# Substitutions in a minibinder against a TGS domain-containing protein

The target was a TGS domain-containing protein from Anaerolineae.

Target sequence: MRFLEVHLTLHGILRDYLPRPAKGKTTLTLPEGATIEDVCEQLKIKQTVSAAVGGVQVENNHVLQDGDEVQMFRMIGGG

Starting binder sequence: HNMSKEEKELLKFKEEHPGIADNLLEEVDAAGSPSAQVELITLQLQQAKNMIKDGKTPPAEKERLKLIIEILKAIMKYVKAQNQ

Predicted starting complex, target first:
Amino acid sequence: MRFLEVHLTLHGILRDYLPRPAKGKTTLTLPEGATIEDVCEQLKIKQTVSAAVGGVQVENNHVLQDGDEVQMFRMIGGG
Amino acid sequence: HNMSKEEKELLKFKEEHPGIADNLLEEVDAAGSPSAQVELITLQLQQAKNMIKDGKTPPAEKERLKLIIEILKAIMKYVKAQNQ
Repeated sequence: MRFLEVHLTLHGILRDYLPRPAKGKTTLTLPEGATIEDVCEQLKIKQTVSAAVGGVQVENNHVLQDGDEVQMFRMIGGG
Repeated sequence: HNMSKEEKELLKFKEEHPGIADNLLEEVDAAGSPSAQVELITLQLQQAKNMIKDGKTPPAEKERLKLIIEILKAIMKYVKAQNQ
């Protein structure tokens, strides 16, 4: 099985899913074919999130590539 | 007059739309650094604009999103002015 690495930034309240010293940033190892949804599962993020790869918004079923810069934040308009 | 134009505009939104403005500011403040704040606001603006263009978004939600966009623009101006 092949693996990929992504560089994840969690914004705002989502930073609480990582230890405080991480300052919302981590490198994740994922199986090839992993999606944004798989990132959420790995970090146990149950709430709905918005995601961007390389600064461009993607849907949560977006398939990741090795070295992707992933940003996640709470969906605006919630509440 | 000792408040900047950017501060005055932001305070007006906080007075007129306190729940919306305060929630947006809380998210931006949690981003930490000014560069992280600019990054988050840029993503939020992109998302709001995309949702407005989505044909499935209800008209009332589009109006709320337009307000959110105006507030995010004011926050961006304020963040950039504080770093000048």

Every structure and outcome here was predicted by a model, and none was measured.

## E27D

The E27D mutant brought a predicted gain in affinity and became the best design so far. In binder helix 2, Glu27 had formed a salt bridge with target Arg74. Asp27 kept it and added a hydrogen bond to the backbone of target Ile13, while binder Asn23 and Glu26 also engaged that arginine. The shorter acid probably let the helix settle more snugly.

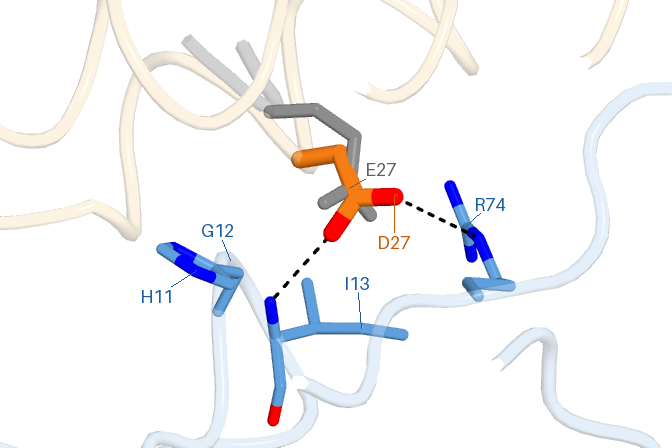
E27D near target Ile13 and Arg74, with the old side chain gray, the new one orange and target residues blue. These views use one predicted model apiece and draw its polar contacts as dashes; the text goes by what most predictions agree on, which may be fewer bonds.

## L43Q + R64Q

With L43Q + R64Q, predicted affinity fell sharply. Leu43 in binder helix 3 had rested against target His11, Gln71 and Phe73, while Arg64 in helix 4 only grazed target Gly77. The mutant could not be placed reliably. Losing the hydrophobic leucine was the likelier cause, although neither substitution was tried alone.

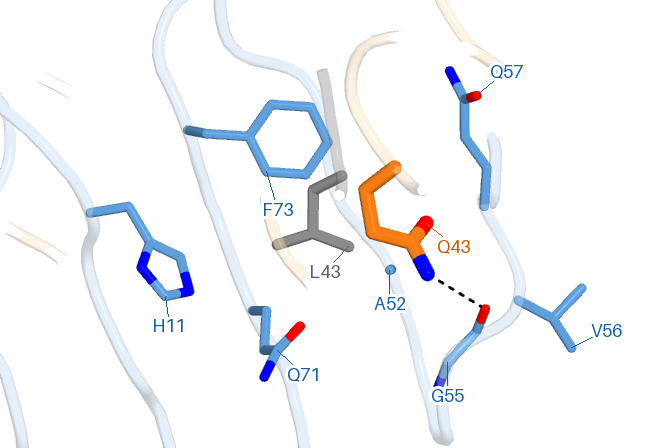
L43Q near target His11, Gln71 and Phe73.

## L40I

The L40I mutant's affinity was estimated to be far below that of the best design so far. In binder helix 3, both residues touched target His11 and Phe73, though binder Ala31 lost a backbone hydrogen bond to target Arg15. The contacts hardly explained so large a drop; isoleucine's branch near the backbone may have fitted poorly.

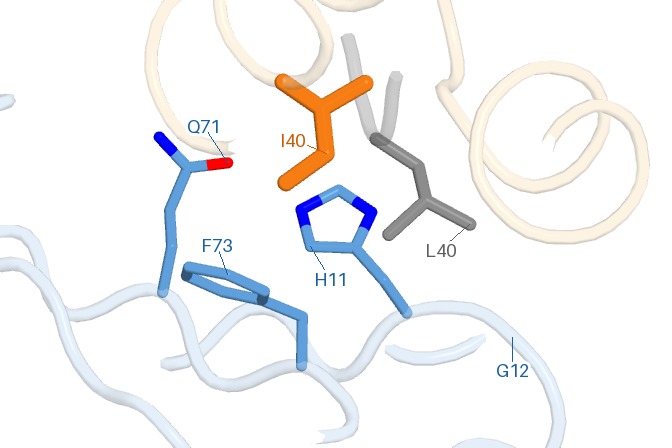
L40I beside target His11 and Phe73.

## D27W

D27W gave a large predicted loss in affinity, with no dependable model of the complex. Tryptophan put a bulky, uncharged ring where the binder's aspartate had paired with target Arg74, probably sacrificing both charge and fit.

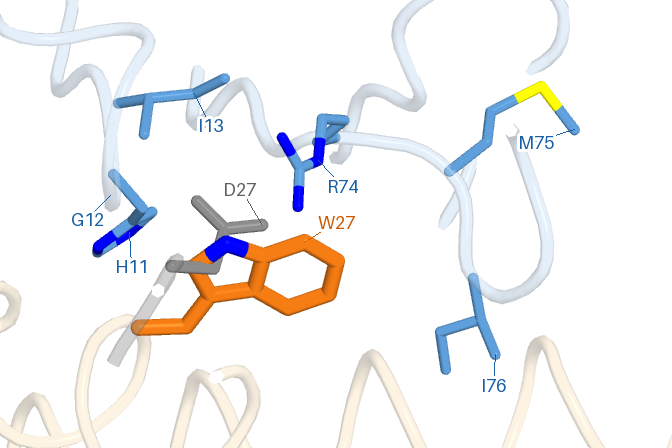
D27W near target Ile13 and Arg74.

## D27K

As a result of D27K, much of the predicted affinity was lost, and the binder's position became uncertain. Lysine replaced a negative charge with a positive one beside target Arg74, plausibly turning attraction into repulsion.

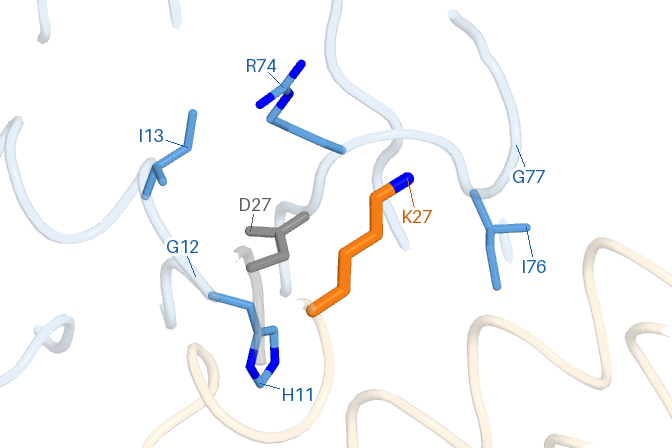
D27K with target Gly12, Ile13 and Arg74.

## D27K + A30K

For D27K + A30K, estimated affinity was far lower than for the best design so far, and no convincing pose emerged. Ala30 in binder helix 2 had nestled against target Gly12 and Ile13, its backbone bonding to target Arg15. Since D27K alone was already damaging, the second lysine's effect remained unknown.

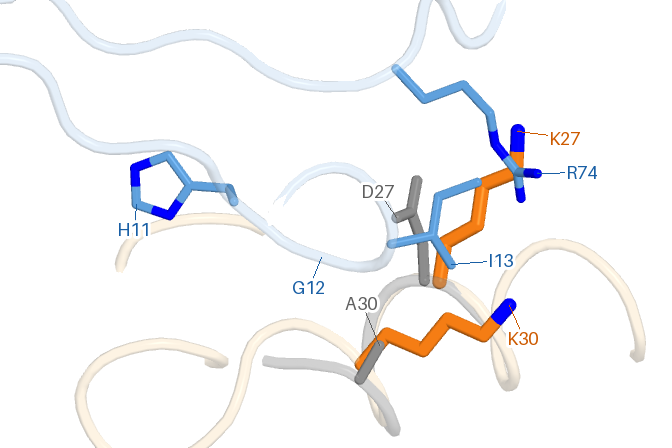
D27K + A30K laid onto the earlier design's pose, near target Gly12, Ile13 and Arg74.

## G32Q

G32Q left predicted affinity about level and was not kept. Gly32, in a binder loop, had only brushed target Arg15, whereas glutamine lay against it and made a hydrogen bond. However, binder Ala31 and Asn50 lost their bonds to target Arg15 and Gln57, respectively, so the gains and losses may have cancelled.

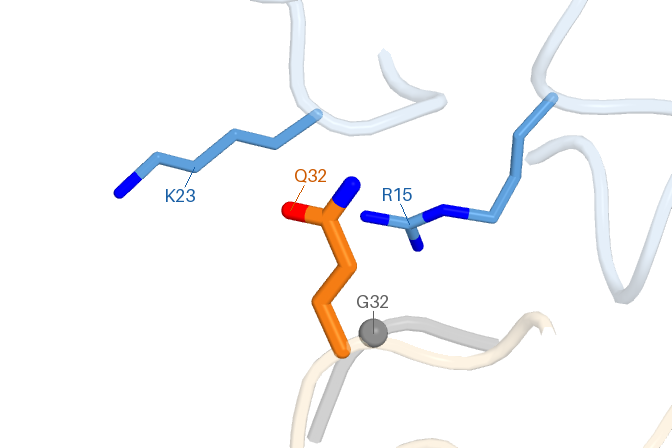
G32Q near target Arg15 and Lys23.

## E39F

E39F cost the binder predicted affinity. Glu39 in helix 3 had touched target His11 and hydrogen-bonded to target Gln71. Phenylalanine reached both but could not make that bond, and binder Leu43 lost contact with the same pair. The ring may have disturbed its neighbor's packing.

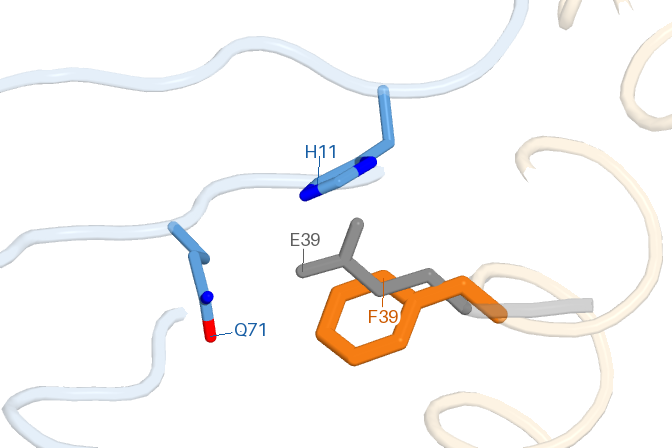
E39F beside target His11 and Gln71.

## E61Y

The E61Y mutant's estimated affinity was lower than that of the best design so far. Glu61 in binder helix 4 had scarcely reached target Gly77, and tyrosine only skimmed target Ile76 and Gly77. These faint contacts did not explain the decline.

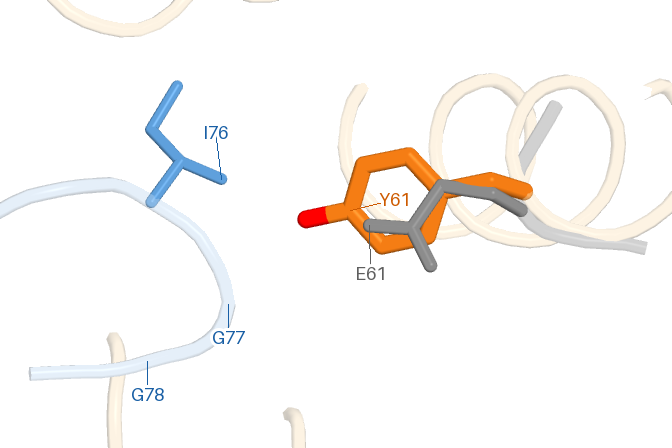
E61Y near target Ile76, Gly77 and Gly78.

## Q47I

Q47I produced a steep predicted loss in affinity. Gln47 in binder helix 3 had hydrogen-bonded to target Ser50 and lain against target Gln57, Phe73 and Ile76. Isoleucine kept only the contacts with target Gln57 and Phe73, and binder Asn23 lost its bond to target Arg74. A branched, nonpolar side chain seemed ill suited to this partly polar site.

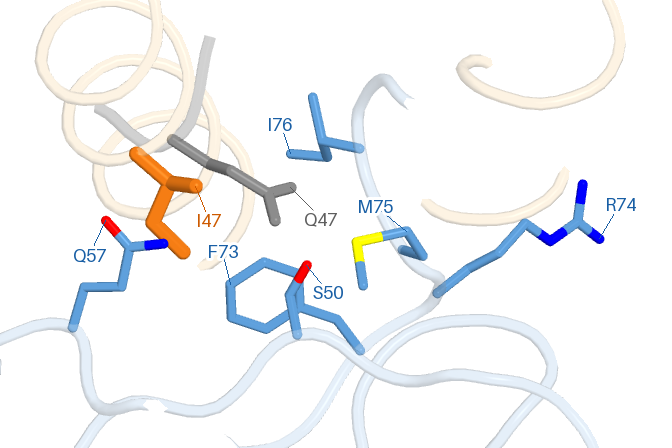
Q47I among target Ser50, Gln57, Phe73 and Ile76.

## Q44R

With Q44R, predicted affinity dropped heavily, and the model found no trustworthy arrangement of the complex. Gln44 in binder helix 3 had leaned on target Phe73 and Ile76. A longer, charged arginine was probably hard to accommodate against those hydrophobic residues.

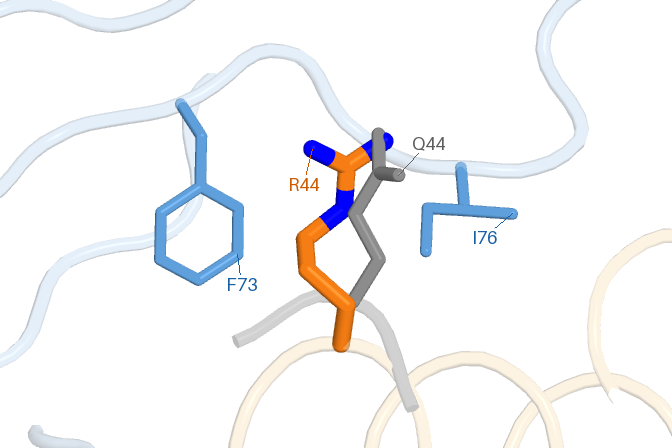
Q44R beside target Phe73 and Ile76.

## D27T

Affinity for the D27T mutant was estimated far below that of the best design so far, with no reliable pose. Threonine is small and polar but cannot form a salt bridge with target Arg74, suggesting that binder position 27 needed the negative charge itself.

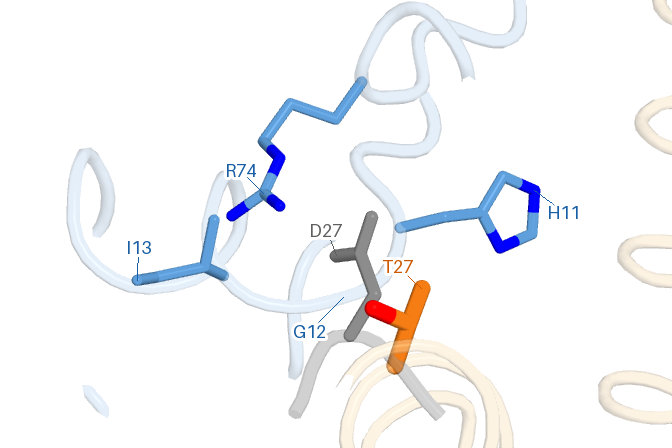
D27T near target Ile13 and Arg74.

## D27I + A30N

D27I + A30N led to a large predicted loss in affinity and left the binding mode unresolved. Isoleucine removed the charge facing target Arg74, while asparagine added bulk against target Gly12 and Ile13. Earlier mutants suggested that losing the acid was enough, so A30N could not be judged separately.

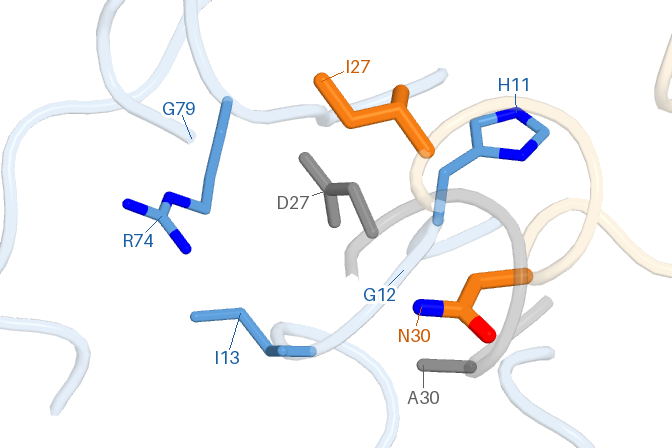
D27I + A30N near target Gly12, Ile13 and Arg74.

## A31E + A36I

As a result of A31E + A36I, predicted affinity rose greatly, making this the best design so far. Ala31, in a binder loop, had offered only a backbone hydrogen bond to target Arg15. Glu31 formed a salt bridge with that arginine and hydrogen bonds to target His11 and the backbone of target Gly12.

In binder helix 3, Ala36 had barely reached target His11, and isoleucine added only a glancing contact with target Lys25. The contacts pointed toward the glutamate, but this mutant alone could not separate the two substitutions.

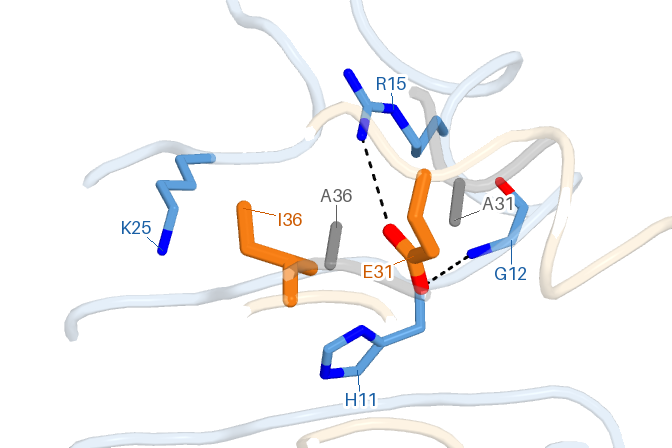
A31E + A36I with target His11, Gly12, Arg15 and Lys25.

## I36A

The I36A mutant's estimated affinity was higher than that of the best design so far, which it replaced. Restoring alanine gave up the faint contact with target Lys25, while binder Ala30 and Arg64 gained hydrogen bonds to target Arg15 and Gly77, respectively.

This reversion isolated A31E as the source of the previous gain. Binder Glu31 also lost its salt bridge here, suggesting that its bonds to target His11 and Gly12 mattered more.

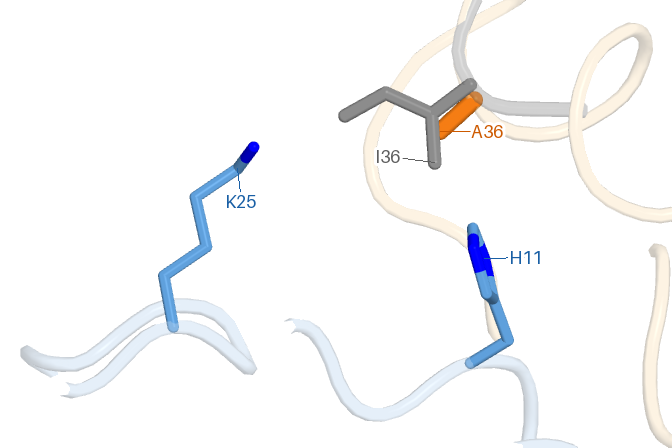
I36A near target His11 and Lys25.

## Q47H

Q47H left predicted affinity roughly unchanged and was not carried forward. Histidine gave up the glutamine's hydrogen bonds to target Ser50 and the backbone of target Ile76, instead resting against target Ser50, Ala51, Gln57 and Phe73. Those bonds therefore looked dispensable when a polar ring filled the site.

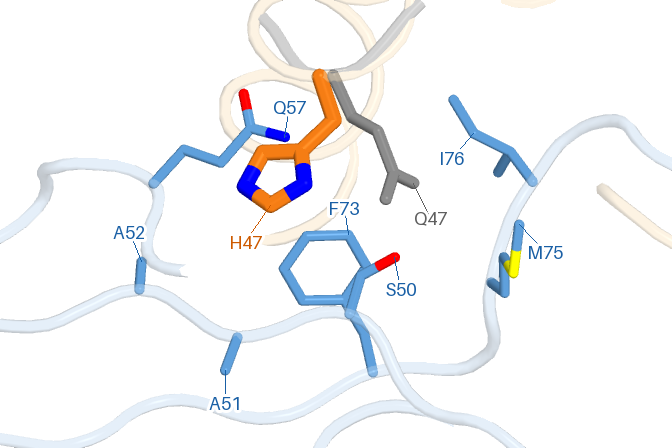
Q47H among target Ser50, Ala51, Gln57 and Phe73.

## Q46S + R64V

With Q46S + R64V, predicted affinity was essentially neither gained nor lost, and the pair was not kept. Binder Gln46 in helix 3 and Arg64 had hydrogen-bonded to the backbones of target Gln57 and Gly77, respectively. Neither replacement held a lasting contact, suggesting that both bonds were peripheral and strengthening the earlier suspicion of L43Q.

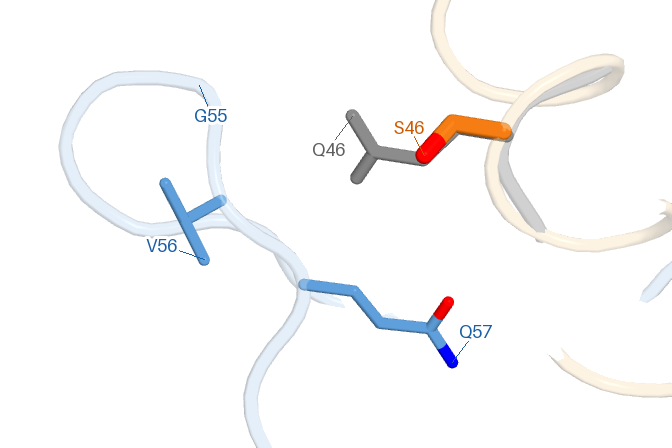
Q46S near target Gly55, Val56 and Gln57.

## Q47E

The Q47E mutant's estimated affinity was close to that of the best design so far, which stayed in place. Glutamate, shaped much like glutamine, preserved the hydrogen bonds to target Ser50 and Ile76. It lost contact with target Phe73, while binder Leu24 and Ile68 reached target Ile76. The site apparently tolerated a negative charge without rewarding it.

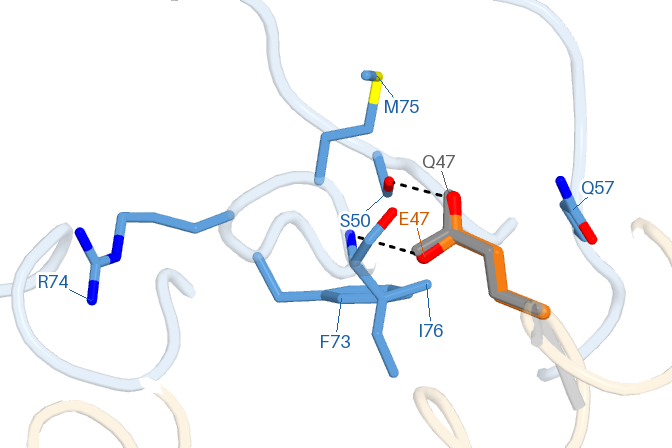
Q47E among target Ser50, Gln57, Phe73 and Ile76.

## The final design

The best design overall carried E27D + A31E. Its predicted affinity was far higher than that of the starting binder, and its interface was modelled with confidence.

Final binder sequence: HNMSKEEKELLKFKEEHPGIADNLLEDVDAEGSPSAQVELITLQLQQAKNMIKDGKTPPAEKERLKLIIEILKAIMKYVKAQNQ

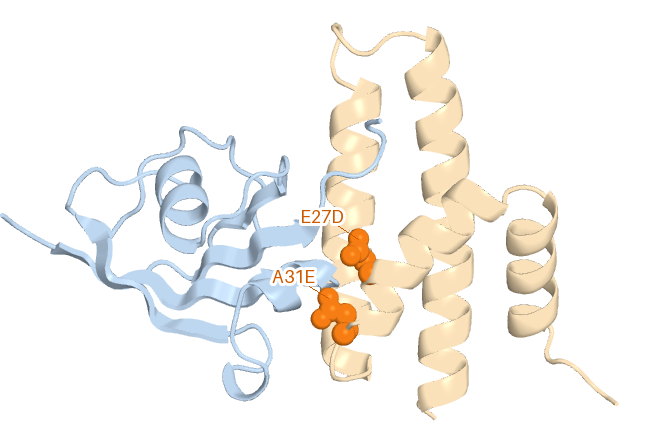
The final complex, with the target pale blue, the binder pale orange and side chains that differ from the start as orange spheres.

## What this target wants from a binder

The predictions favored two well-placed acids on the binder. Position 27 needed a negative charge facing target Arg74, with aspartate preferred over glutamate. At position 31, glutamate did better than alanine, reaching target His11 and Gly12.

Along binder helix 3, the predictions favored keeping Leu40, Gln44 and probably Leu43 against target Phe73 and its neighbors. Position 47 accepted polar glutamine, histidine or glutamate. Alanine was preferable to isoleucine at 36, while 32, 46 and 64 appeared more forgiving.

The binder substitutions to avoid, on these predictions, were uncharged or positive residues at 27, isoleucine at 40 or 47, arginine at 44, and the aromatic replacements tried at 39 and 61.